Antibody Fv design against a bacterial BolA-like protein

The starting design was an antibody Fv that sat against a bacterial BolA-like protein, with its heavy chain on a mostly helical surface and its light chain reaching over a neighbouring loop. The structures and outcomes described here are a model's predictions, plausible but never measured.

Target sequence: MQASDIKQLIEAGLINCTAFVEGEDGVHFTATVITPEFAGKNRIQKQQMVYATLGNLIHDGTIHALSLRTLTPEEWQN

Starting design: VH: QVQLVQSGAEVKKPGASVKVSCKASGYTSTNYLINWMRQAPGQGLEWMGWINLLARVTKYADKFQGRVTFTLDTSISTAYMELSRLRSDDTAVYYCARTLTNSSALGYWGQGTLVTVSS VL: DVVMTQSPLSLPVTLGQPASISCRSSQSLVNLKGETDLHWYLQKPGQSPQLLIYKLSNRASGVPDRFSGSGSGTDFTLKISRVEAEDVGVYYCMQGTQYPFTFGQGTKLEIK

Modelled complex:
């Protein structure tokens, strides 16, 4: 599993989304995810929104760990 | 070269279901979305949703939520769209299409499948 | 939903003359990267749609350079510098910024 695959999945699954994904070992990833859809959401809700874009890959363990930083565009500007 | 080949035309009665196939051939390295559109006779294009081939996540347009299901059989490189509880206004040509890499642009289209719903 | 409005809906053109098609969106199509998720398709008679222009101004593979796209965040133009017989068909703009993806009504280009 490549970081670029995860980036594509996250960006396709969220409105107007930009994701920066790293994961050299192919199973442990970090992602910074920016979308206006996060407005008004708490941290758990935002994480669940990102996990929903990854579907079976989370469930079947293909992605072993995913550390998330979840930002609105306004939060990202800083 | 990427090629999408769809199943043949169908005639259905109101209340029935239809399942359209979309088989991919050729090589493409990074575009995972199969999108579904329809076009009623003499009308414009309408997006129905997509399935992600890698994660098997689906997105449905609200208009079709509850009536449409996208599935995938990876063993034969084929995506399916099933539309249930058909009405006469579901008469349309149904298309599958794949996006360009890192884009929402629909770069590769199937030939279309005419579905006619009549009593 | 983002509403896409095309004009004109019917466009008769003399061979060799320029043509221009307008598309307007009900909200900005500029994404966080500064890219504009506005795409143009041509559906020739009896065929599937085919991609012409993606992300405002990029020509798809194999599309002649007489086709160009331009615009702002809500107002977009497709230009054909010299119309050829093979350009006949219905042109659609599409936005890919928000779900559902939406198309304009279509502009039927025909040779007069």

Numbering runs sequentially along each chain. Heavy CDR2 supplied much of the nonpolar contact: heavy W50 lay on target A12 and G13, heavy N52 on target L9, and heavy L54 on target M1 and L57. Heavy A55 nestled against target L9, L54 and L57 and shared a backbone hydrogen bond with target N56, while heavy Y32 hydrogen-bonded to target D5. Light L32 rested on target N16, I34 and P73, with a backbone hydrogen bond to N16. Light K33 formed a salt bridge with target E11, and light Y99 hydrogen-bonded to the backbone of target A12. This design was the first reference, meaning the best design so far, from which each step was made and against which it was judged.

Step 1 combined heavy R56G and V57I and was predicted to bind far worse. Heavy R56 had only grazed target N56, and heavy V57 the target stretch from A52 to G55. The variant could not be placed reliably, and such faint contacts do not explain the loss. Glycine may have loosened the loop, or isoleucine may have crowded it.

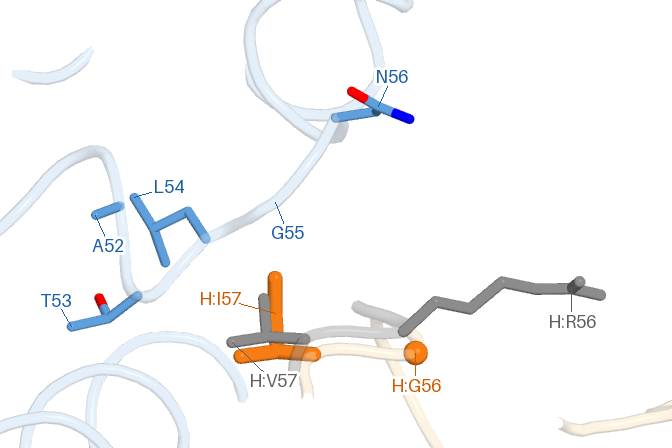
Heavy R56G and V57I beside target A52 to N56, with old side chains in gray, new ones in orange and target residues in blue. The close-ups each come from a single predicted structure, whose polar contacts are dashed; a bond that most other predictions lack is treated as absent in the text.

Step 2, heavy Y32S with heavy L54R, came out far behind in the prediction. No dependable pose emerged. Serine was probably too short to reach target D5 as the tyrosine had, and arginine brought a charge to where leucine had met the nonpolar target M1 and L57. Either replacement could have been responsible.

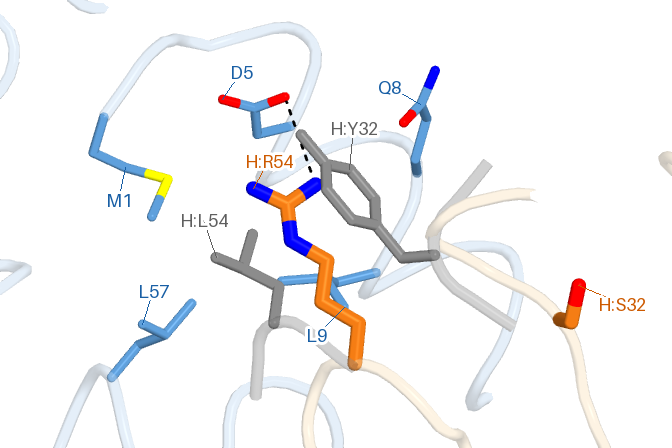
Heavy Y32S and L54R with target M1, D5, Q8, L9 and L57.

Step 3 paired heavy Y32L with light L32V and finished about level with the reference, which was retained. The heavy leucine gave up the hydrogen bond and packing with target D5, while heavy N31 picked up target Q8. The light valine kept the backbone bond to target N16 and exchanged target I34 for T18. The bond to D5 therefore looked dispensable, which cast some suspicion on the arginine in step 2.

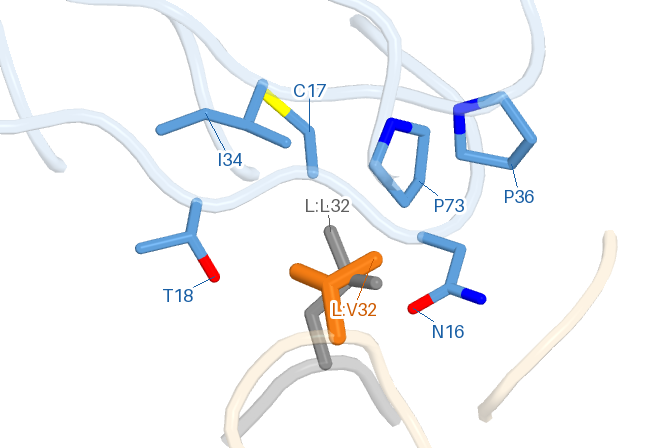
Light L32V among target N16, T18, I34 and P73.

In step 4, heavy T30Q made no appreciable difference in silico and was not kept. Both side chains merely brushed target Q8, so the longer amide found no new partner. Heavy L54 lost its contact with target M1 at no evident cost.

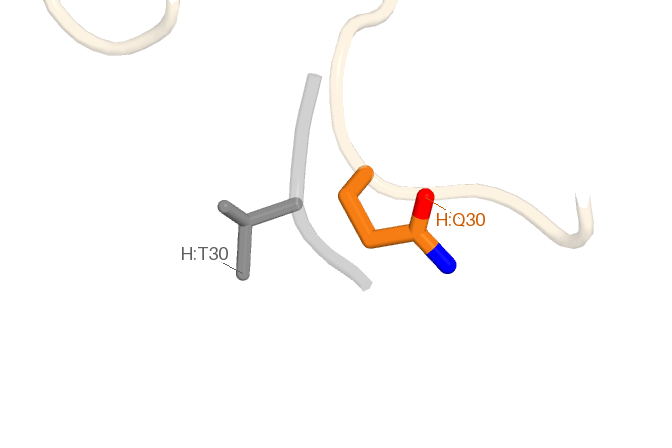
Heavy T30Q, with no target residue near enough to be drawn.

Step 5 joined heavy R56G to light N31P and gave a far poorer predicted binder. The original residues had lightly touched target N56 and N16 respectively, and the variant's placement was uncertain. Glycine frees a backbone, whereas proline restricts it and removes an amide hydrogen. Either could have disturbed its closely engaged neighbour, heavy A55 or light L32.

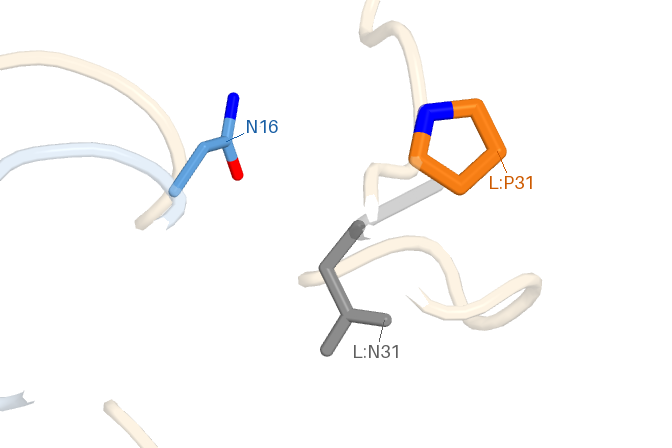
Light N31P next to target N16.

With heavy L54Y and light Y99F, step 6 underperformed in silico. Tyrosine put a larger, more polar group where leucine had met target M1 and L57, and phenylalanine lacked the hydroxyl for bonding to the backbone of target A12. Without a trustworthy pose or separate variants, these possible costs could not be told apart.

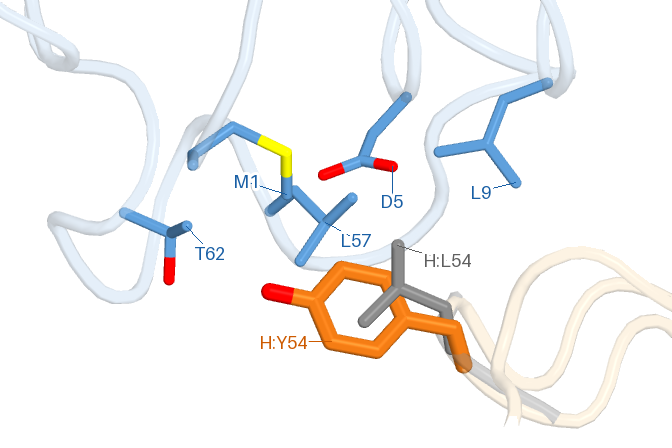
Heavy L54Y with target M1, D5, L9, L57 and T62.

Step 7 combined heavy Y32L and A55V and was predicted to bind better. The leucine again let go of target D5. The valine kept alanine's partners, target L9, L54 and L57, though the backbone bond to target N56 disappeared. Heavy N31 took over from heavy N52 against target L9, and heavy L54 left target M1 and L57. Valine plausibly filled this leucine patch more fully, although it was never tested alone. Both replacements entered the reference.

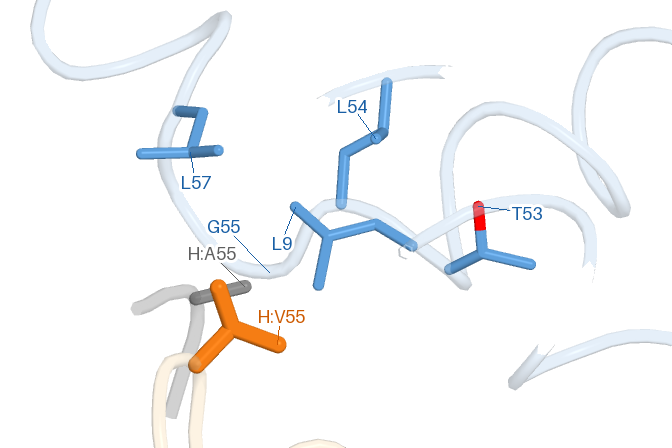
Heavy A55V facing target L9, L54 and L57.

Step 8, heavy N31L with light G96L, left the prediction essentially unchanged, and the reference stood. At heavy 31, contact shifted from target L9 to Q8. The light leucine only skimmed target I15, as glycine had, so the added nonpolar bulk apparently found little to cover.

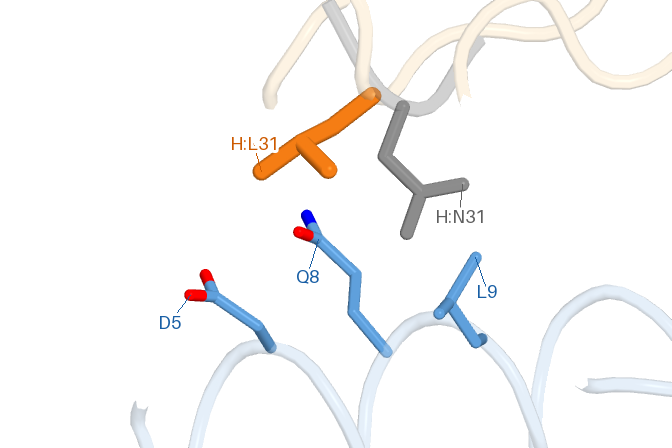
Heavy N31L near target D5, Q8 and L9.

Light K33L and Y99W, in step 9, came out far behind in the prediction. The lysine had paired with target E11, despite lying near the like charge of target K7, and the tyrosine by now rested on target I15. The variant had no reliable placement. Leucine could not keep the salt bridge, and tryptophan may have been too large for the site.

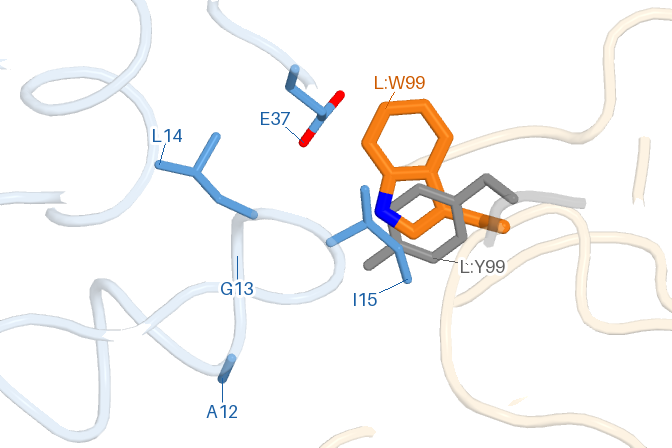
Light Y99W laid onto the earlier design's pose, with target A12 to I15 and E37.

Step 10 brought together heavy V57T and light L32I and was predicted to bind about as well as the reference. Valine had pressed against target T53, which the more polar threonine only grazed. Isoleucine preserved leucine's contacts and added target C17 and T18. Elsewhere, heavy L32 gained target Q8, heavy N31 lost target L9, and heavy W50 lost target A12. Gains and losses may have cancelled, and the variant was set aside.

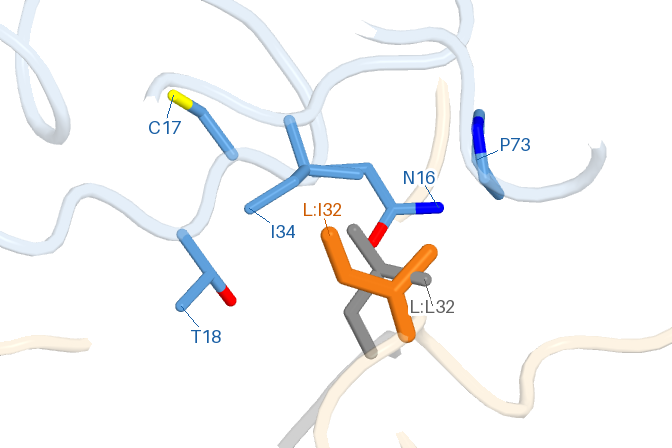
Light L32I with target N16, C17, T18, I34 and P73.

The single replacement of step 11, light T97D, produced a far poorer predicted binder. Threonine had sat at the fringe of target I15 and N16, and the aspartate variant could not be positioned with confidence. A likely reason is the cost of shielding a charge from water beside the nonpolar I15.

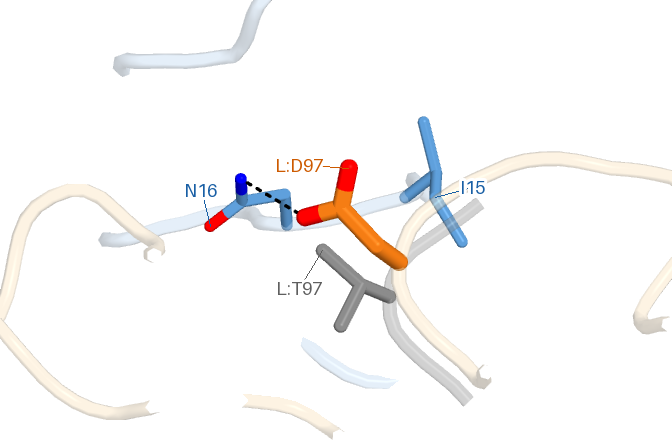
Light T97D beside target I15 and N16.

Step 12, light L32I with light T97V, outperformed the reference in silico and replaced it. Isoleucine again added target C17 and T18 while keeping the backbone bond to target N16. Valine, like threonine, only brushed target I15 and N16. As in step 10, heavy N31 lost target L9 and heavy W50 lost target A12. A preference for nonpolar character at light 97 would fit both the valine and aspartate results, but the improvement could be credited only to the pair.

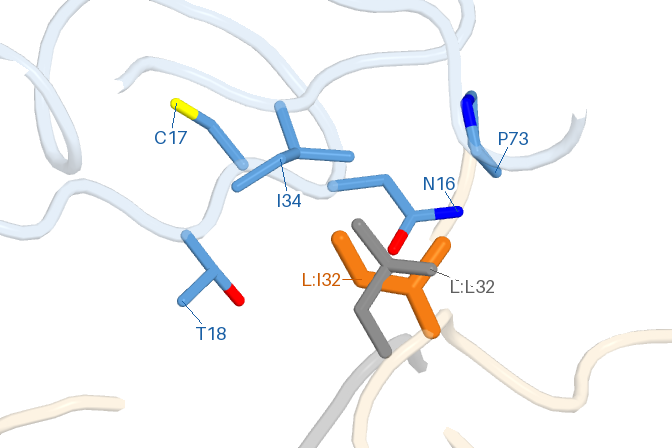
Light L32I against target N16 to T18, I34 and P73.

In step 13, the variant with heavy L32S and V55W was predicted to bind far worse. In the reference, heavy L32 lay on target Q8 and L9, and heavy V55 on target L9, L54 and L57. No convincing pose was found afterwards. Tryptophan may have overfilled a site that accepted alanine and valine, while serine offered less surface to the target helix.

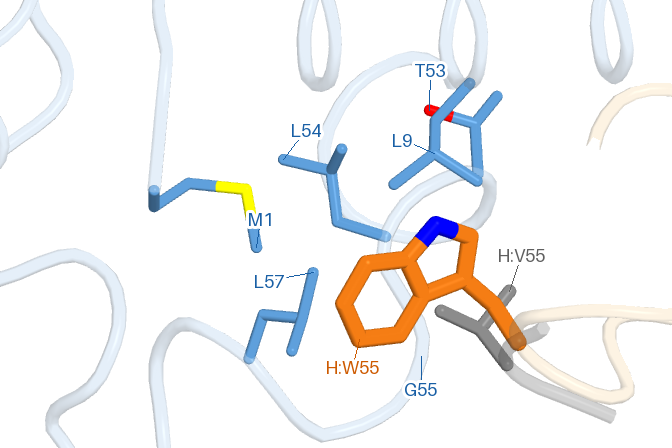
Heavy V55W laid onto the earlier design's pose, with target M1, L9, L54 and L57.

Step 14 paired heavy S104Y with light F101L and came out ahead in the prediction. Serine had made no lasting contact, whereas tyrosine reached from heavy CDR3 to lie on target I15 and hydrogen-bond to the backbone of target A12. The light leucine drew back from I15, where phenylalanine had rested, and light V97 settled against target N16. The two replacements may have redistributed bulk around I15, and both were carried forward.

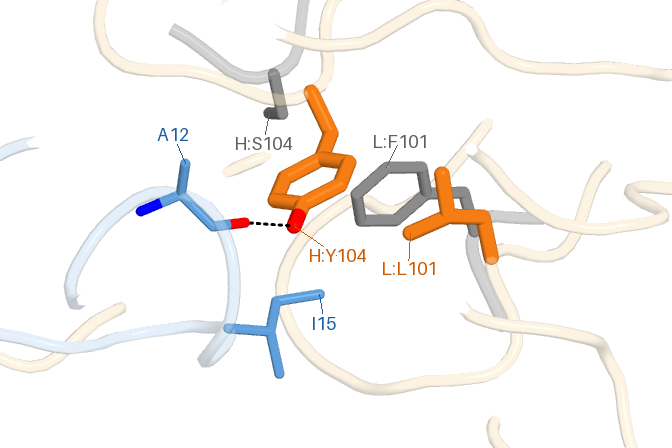
Heavy S104Y and light F101L around target A12 and I15.

Heavy V57T and light Y99L, in step 15, underperformed by a wide margin in silico. Threonine loosened the contact valine had made with target A52. Leucine still met target I15 but lost tyrosine's contact with target E37. Since heavy V57T had been part of a neutral pair in step 10, the missing tyrosine was the likelier cause, though this was not isolated.

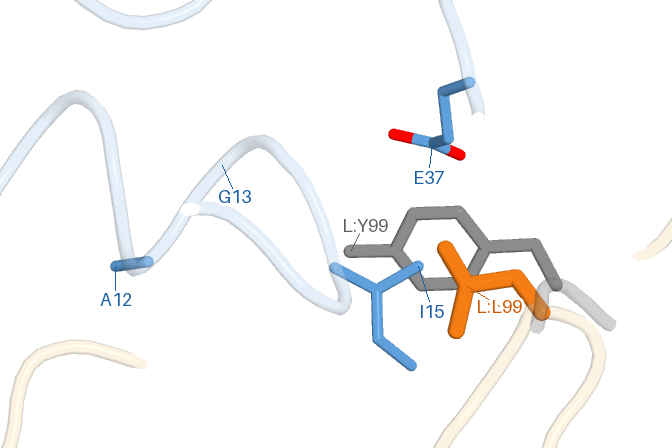
Light Y99L with target A12, G13, I15 and E37.

Step 16 combined heavy L33Y with light Q98T and yielded a far poorer predicted binder. Tyrosine pressed on target A12, which leucine had only skimmed, while light 98 stayed marginal to target I15. Heavy N31 gained target Q8 and a hydrogen bond to the backbone of target D5, and heavy Y104 gained packing on target A12. However, heavy L54 lost target L9, heavy V55 lost target L54, and light V97 lost target N16. The larger ring may have levered the binder away from more valuable contacts.

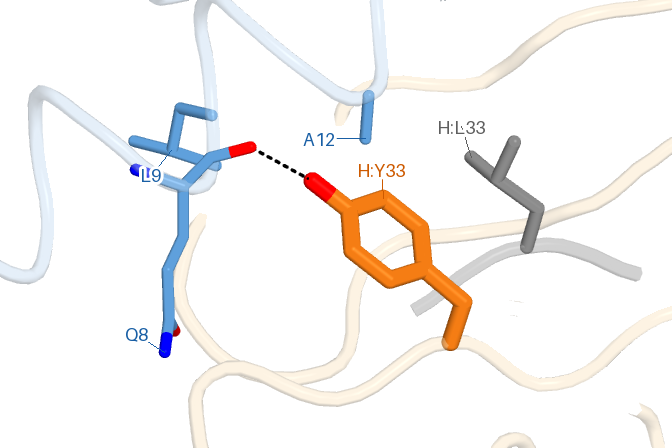
Heavy L33Y near target Q8, L9 and A12.

Step 17, heavy T28S with heavy Y104T, roughly tied with the reference in the prediction and was not adopted. Heavy 28 had no stable contact in either form. Threonine at heavy 104 gave up target A12 and I15, and light V97 eased off target N16. The tyrosine's contacts thus seemed unnecessary, a caution against crediting them with the result of step 14.

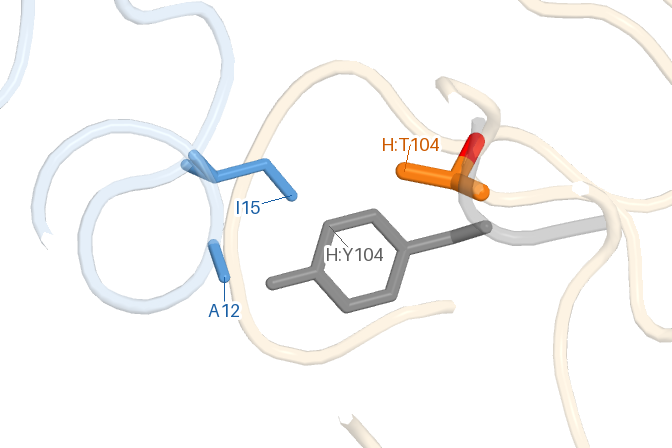
Heavy Y104T beside target A12 and I15.

In step 18, heavy L106F gave a better predicted binder and was kept. Neither side chain made sustained contact with the target, and heavy Y104 lost its hydrogen bond to target A12. The contacts do not explain the gain, although phenylalanine might have supported heavy CDR3 from within the antibody.

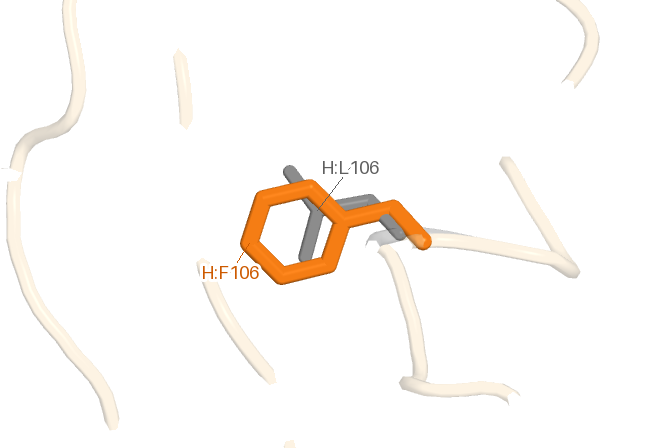
Heavy L106F, with no target residue close enough to be shown.

That design was the best overall, with a confidently modelled interface, and was predicted to bind far better than the start. It carried heavy Y32L, A55V, S104Y and L106F, and light L32I, T97V and F101L.

Final design: VH: QVQLVQSGAEVKKPGASVKVSCKASGYTSTNLLINWMRQAPGQGLEWMGWINLLVRVTKYADKFQGRVTFTLDTSISTAYMELSRLRSDDTAVYYCARTLTNSYAFGYWGQGTLVTVSS VL: DVVMTQSPLSLPVTLGQPASISCRSSQSLVNIKGETDLHWYLQKPGQSPQLLIYKLSNRASGVPDRFSGSGSGTDFTLKISRVEAEDVGVYYCMQGVQYPLTFGQGTKLEIK

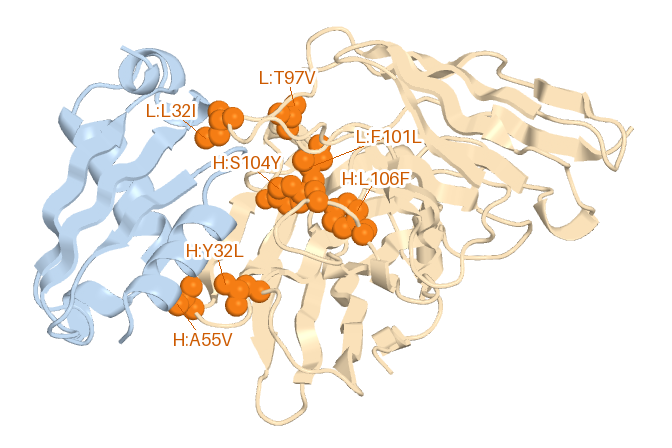
The whole final complex, with the target in pale blue, the binder in pale orange and side chains that differ from the start as orange spheres.

The predictions favored closely fitted, largely nonpolar coverage of two areas. On the helical surface, they favored a compact hydrophobic residue, valine, at heavy 55 against target L9, L54 and L57. Around it, heavy L54 covered target L9, heavy V57 target A52, heavy W50 target G13 and heavy L32 target Q8, which also bonded to the backbone of heavy T30. Around the target loop, they favored a branched aliphatic residue at light 32, with its backbone bonded to target N16 and its side chain spanning target C17, T18, I34 and P73. This went with a small uncharged residue at light 97 and tyrosine at light 99, across target I15 and E37. Away from the contact surface, phenylalanine was preferred to leucine at heavy 106.

Hydrogen bonds to target D5 and the A12 backbone appeared optional, and heavy 28, 30, 31 and 104 tolerated the alternatives tried. The clearest thing to avoid was aspartate at light 97. On the weaker evidence of paired replacements, the predictions also disfavored glycine at heavy 56, arginine or tyrosine at heavy 54, large aromatics at heavy 33 or 55, proline at light 31, and giving up light K33 or Y99.